How can a small protein grip a surface where a few nonpolar side chains lie among many charged ones? This site on a bacterial HK97 gp10 family phage protein offers proline, leucine and alanine amid glutamates and arginines. A binder has to cover the nonpolar atoms without stranding charges away from water.

The target sequence is: MEIVRYRPGEAVRWLRTEADALSKGAKDHGREAVQSGDFKQRIGKAATAAAEMGKGAYTRLLHERAQASEYVLQEDRLDIVEPGRIKTVLYSSIKAIQMRSDRAIVVLESGTFLIRPFAHLTAGRVKVPIGWSRNGTEVPFELLVEELAARADVRLEEV

The starting design, a helical minibinder of 89 residues, is: SDEFFEDMKKVIVLALEGKDVEFFNFLREKYGDSKKKRLILIMAYDVVKKTPNAEREEIRKEFEKLYKEHGLDEKMFDELFYFFVERIQ

Computed backbone of the complex, before any changes:
């Protein structure tokens, strides 16, 4: 089987853009809070600016982690590459893969682990993962999960 | 078989139209228990996704790789490639 490298390529770009937008929003709302003459408006804009700053910092952290992450489908195993470590999962050790909304649950004899996209679009209660890349080609995040299930010869279950 | 060949053509159309959810549902519902056929359909989907960033000859080589690596009929390869070429015009 071919060696395939998945990266959160589209998700990385989306997270950077979102982080930049939140930083700009925090800056703009902070400026508006200082300039407003109405006390109630000043408190509301300051609260908005603070919320945007906090969300922006979290989004920047996710961006950095996504940049460093790779999911490598080897001949007989999945390697999850992160800064300073590689987690190896043999296909033969996978008993089931379950797709739940915005994540995959990989079931092993010895336990479970999750595969999560780093970013989503949210519409009400529905989350749609932001795409990744497969050997440099932009693809839906779900293609990683489908290919892993196929290589492991397990049915992808929806839960 | 003729059914799988038609399904490969269906996957090419879904990929060209960007209908990712339909592709995944189709793959799970019809081929969820078939390791080899799932991998072939995933690779066909990926080959089409490369189209905006690849030259026609590179895409032809990817279709040839799909044929050779997975033991597809040479006639089926030719028909699939021409089916694809017709749709990118």

Every structure and outcome here is a computational prediction about the interface, and none is measured.

At the start, F24 in the binder's helix 2 lies against target P140, E142, L143 and E146, while I42 in helix 3 meets target L143, E146 and E147. Salt bridges surround them. Each variant is made from the best design so far, the incumbent, and compared with it. Residues belong to the binder unless marked as the target's.

## Variant 1: L39P

What happens when L39P puts a proline in helix 3?

Result: The variant ranks lower. L39 rests on target A150, whereas the proline variant cannot be placed reliably on the target. Proline lacks the backbone NH that a helix uses for hydrogen bonding, so it may distort the helix as well as lose the contact.

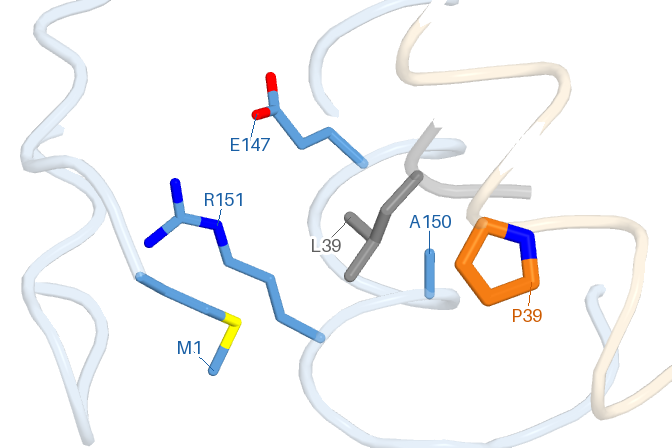
L39P is overlaid on the earlier pose near target M1, E147, A150 and R151, with the old side chain gray, the new one orange and target residues blue. In every panel, a dashed line is a polar contact in that particular model; the description keeps to bonds found in a majority of the models.

## Variant 2: R87Q

Does it matter if R87Q removes a charge from helix 5?

Result: The mutation is predicted to be harmful, and the binding arrangement becomes uncertain. R87 has no consistent contact with the target, so the contacts do not explain this.

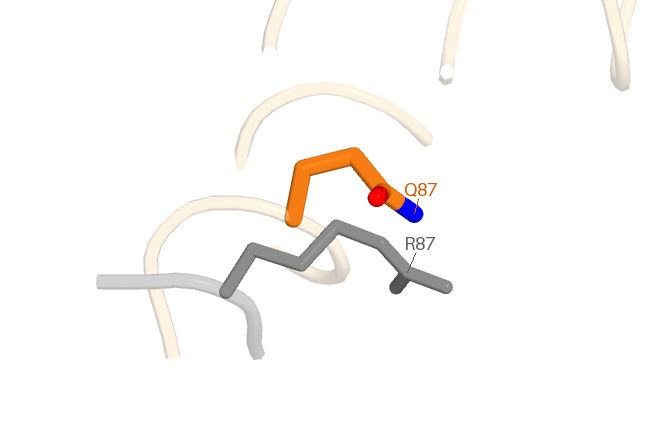
R87Q is overlaid on the earlier pose, with no target residue near enough to draw.

## Variant 3: L27K

How does helix 2 take the positive charge of L27K?

Result: It ranks lower. L27 lies against target E146, and although lysine could in principle pair with that glutamate, no dependable pose emerges. Leucine's nonpolar packing may be worth more here than an opposite charge.

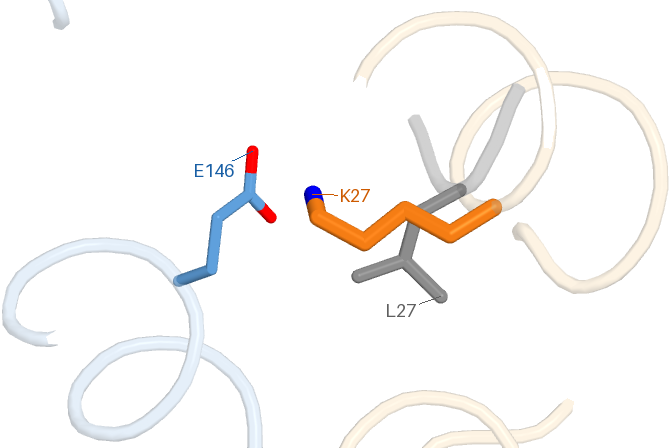
L27K is overlaid on the earlier pose beside target E146.

## Variant 4: M43D

What follows when M43D puts a short acid in helix 3?

Result: The variant ranks far higher and becomes the incumbent. M43 only grazes target E2, whereas D43 forms a salt bridge with target R134. That pairing appears to outweigh the nearby negative charge of target E147.

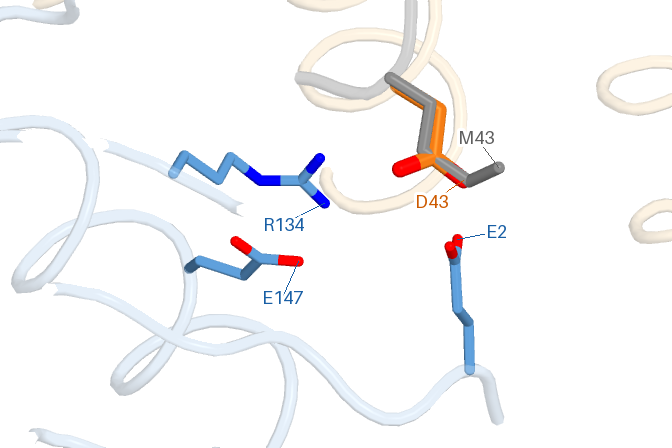
M43D is shown with target E2, R134 and E147.

## Variant 5: F24H

Can one ring replace another in helix 2, as in F24H?

Result: The swap is predicted to be very harmful. F24 spans target P140, E142, L143 and E146, and with histidine the binder's placement is doubtful. A smaller, more polar ring probably covers the proline and leucine less well.

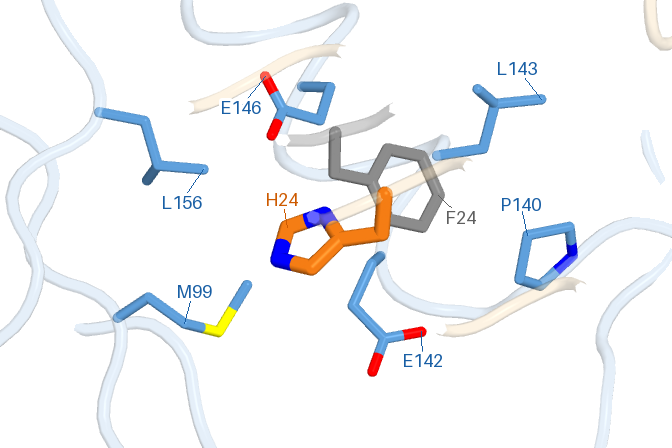
F24H is shown with target M99, P140, E142, L143, E146 and L156.

## Variant 6: F24N/K49H

What about F24N/K49H, which alters helices 2 and 3 together?

Result: The pair ranks far lower, with no trustworthy pose. K49 only brushes target T137, so losing the broad F24 contact is the likelier cause. That agrees with F24H, though these two mutations are not tested separately.

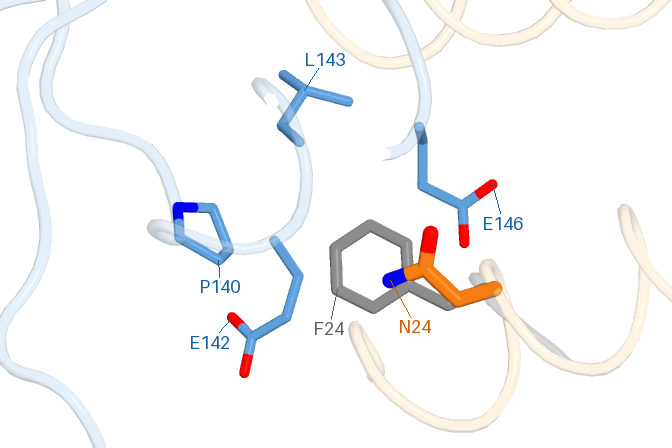
F24N is overlaid on the earlier pose among target P140, E142, L143 and E146.

## Variant 7: Y45F/K65R

How much can two conservative mutations, Y45F/K65R, change?

Result: Together they are predicted to be helpful, and both join the incumbent. In helix 3, Y45 touches target L143, while F45 also reaches target P140, a nonpolar patch that may favor a ring without a hydroxyl. In helix 4, R65 keeps the salt bridge that K65 makes to target E2. Meanwhile D43 loses both its bridge to target R134 and its closeness to target E147. Neither mutation can take sole credit.

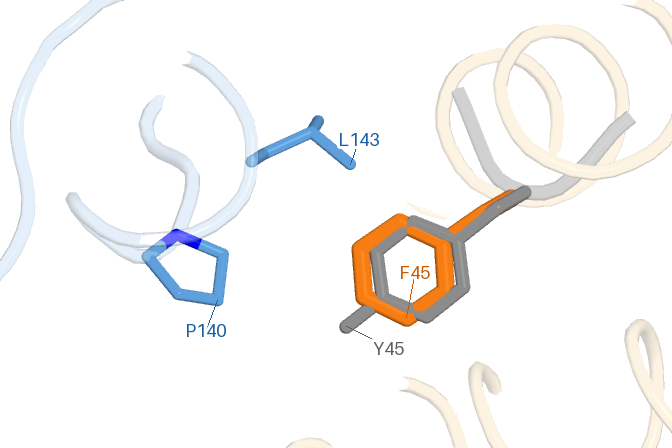
Y45F is shown with target P140 and L143.

## Variant 8: R38L/E69K

What if R38L/E69K removes one charge and reverses another?

Result: This variant ranks far lower, and its position on the target is unresolved. R38 in helix 3 lies on target A150 and hydrogen-bonds to the backbone of target V154, a bond that leucine's side chain cannot make. That loss may outweigh any relief from replacing E69, which sits in helix 4 near the like-charged target E2, but the effects are not separated.

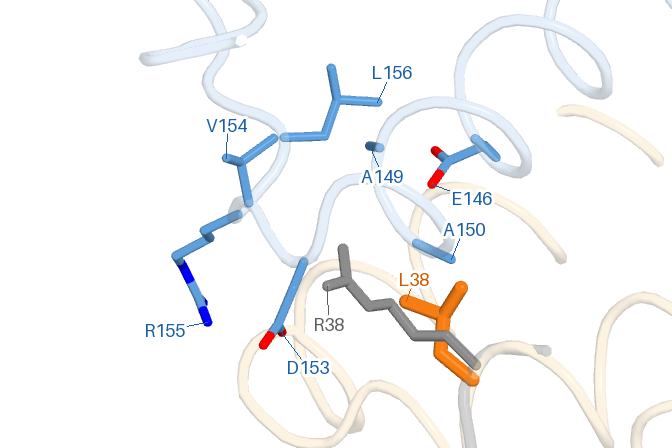
R38L is overlaid on the earlier pose, with target residues including A150, D153 and V154.

## Variant 9: E29D

Does shortening an acid in helix 2, with E29D, make a difference?

Result: It is predicted to be harmful. Both side chains make only glancing contact with target R155, so the contacts offer no explanation. Aspartate's weaker preference for helices may contribute.

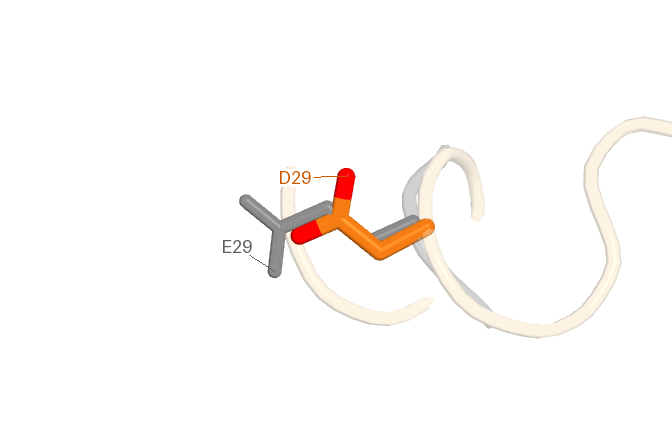
E29D is shown with no target residue close enough to draw.

## Variant 10: F23M/L39I

How do two nonpolar exchanges, F23M/L39I, fare?

Result: They rank far lower, leaving no reliable model of the complex. F23 in helix 2 scarcely meets target L143 and may mainly support the binder's fold. Isoleucine branches nearer the backbone than leucine and may fit less well against target A150. Either mutation could be responsible.

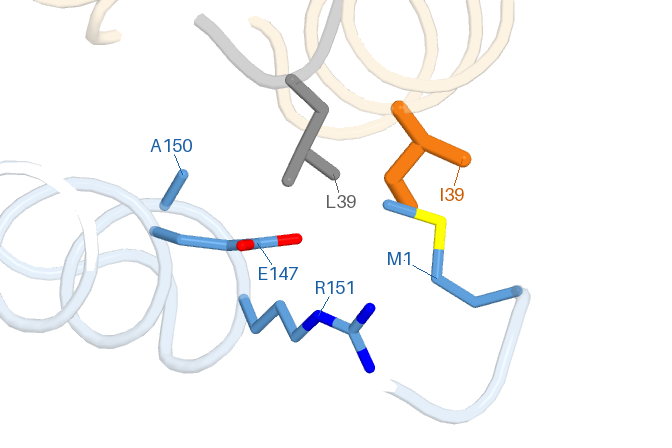
L39I is shown with target M1, E147, A150 and R151.

## Variant 11: D20H/F45I

What happens when D20H/F45I adds a ring to helix 2 and takes one from helix 3?

Result: The variant ranks lower. H20 keeps the contact that D20 makes with target P140, but I45 loses that proline and only skims target L143. Reduced coverage at position 45 is the plausible cause, though it is not isolated.

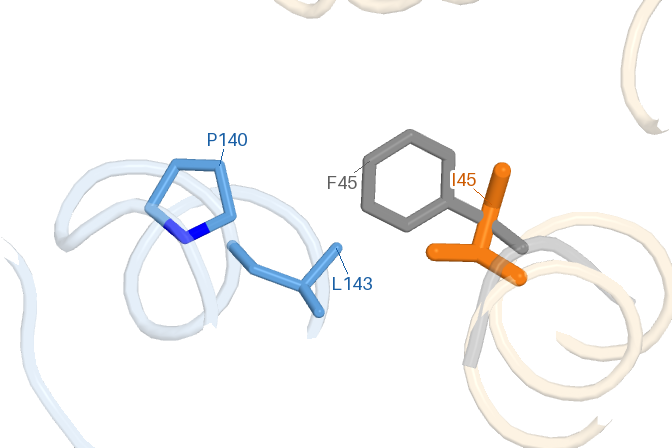
F45I is shown with target P140 and L143.

## Variant 12: D46V/E69N

What comes of removing two negative charges with D46V/E69N?

Result: The variant ranks higher and takes over as the incumbent. V46 in helix 3 gives up a salt bridge to target R134 but still lies against it, and D43 regains its own bridge to that arginine, again near target E147. N69 removes a like charge from beside target E2, and K35 gains contact with target M1. One acid may be enough for the arginine, and less repulsion may help, but the gain belongs to the pair.

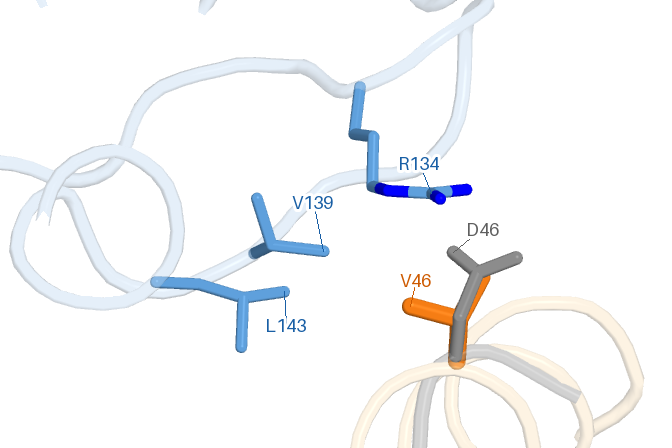
D46V is shown with target R134, V139 and L143.

## Variant 13: I42F

How does the middle of the interface respond to the larger side chain of I42F?

Result: The mutation is predicted to be very harmful. I42 fits against target L143, E146 and E147, while the phenylalanine variant finds no convincing pose. The ring probably crowds this space.

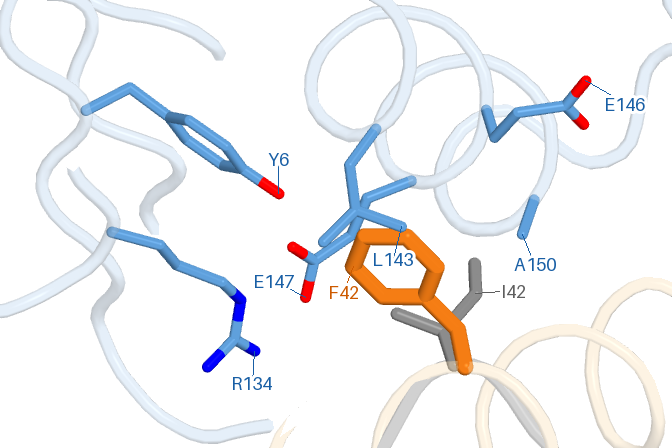
I42F is overlaid on the earlier pose, with target residues including L143, E146 and E147.

## Variant 14: L27R/E29D

What does L27R/E29D do to helix 2?

Result: It ranks far lower, and the docking is uncertain. Arginine replaces the leucine that rests on target E146, while position 29 starts with little contact to lose. As with L27K, a charge seems a poor substitute for leucine, although E29D ranks lower alone and may share the blame.

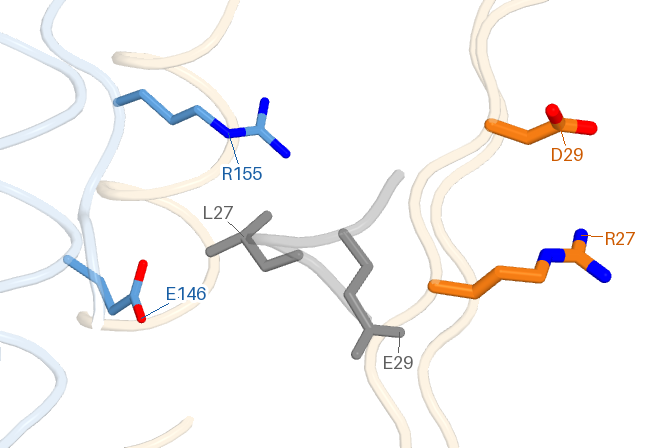
L27R/E29D is overlaid on the earlier pose with target E146 and R155.

## Variant 15: D20G

What if D20G removes a side chain from helix 2 altogether?

Result: The mutation is predicted to be harmless, ranking about the same, and the incumbent stays. G20 has no steady contact with the target, which suggests that D20 gains little from touching target P140.

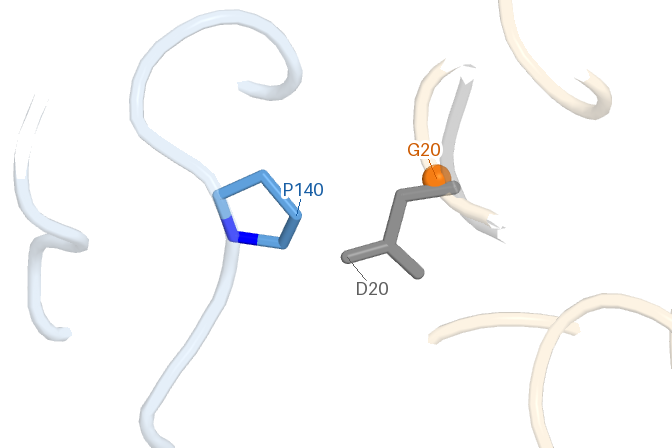
D20G is shown with target P140.

## What this target wants

The best design carries M43D/Y45F/D46V/K65R/E69N. It ranks far higher than the start, and its interface is predicted with confidence.

Its sequence is: SDEFFEDMKKVIVLALEGKDVEFFNFLREKYGDSKKKRLILIDAFVVVKKTPNAEREEIRKEFERLYKNHGLDEKMFDELFYFFVERIQ

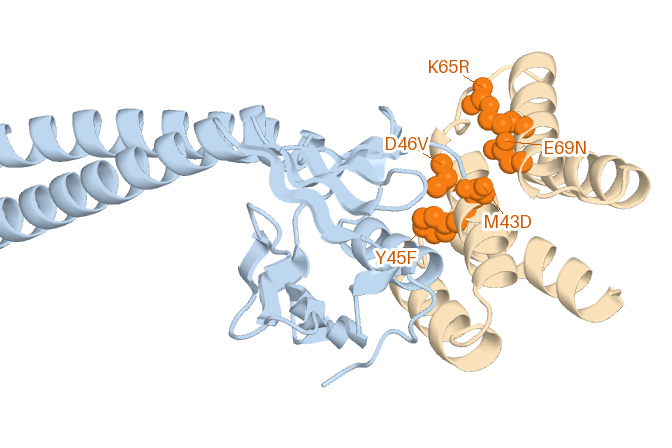
The final complex is shown with the target pale blue, the binder pale orange and the side chains that differ from the start as orange spheres.

The predictions favor a closely fitted nonpolar center: phenylalanines at 24 and 45 over target P140 and L143, isoleucine at 42, and leucines at 27 and 39 against target E146 and A150, respectively.

Around that center, they favor polar groups with specific partners. An acid at 43 pairs with target R134, and R38 bonds to the backbone of target V154. R28 and D33, never varied here, bridge to target E158 and R155. Neutral residues at 46 and 69 are favored together, and position 20 can do without its side chain.

The changes to avoid, by these predictions, are polar residues at 24, positive charges at 27, proline at 39 and a bulky ring at 42. Evidence from paired mutations also argues for keeping R38 and F45. Even positions with little or no target contact, such as 29 and 87, cannot be assumed free to change.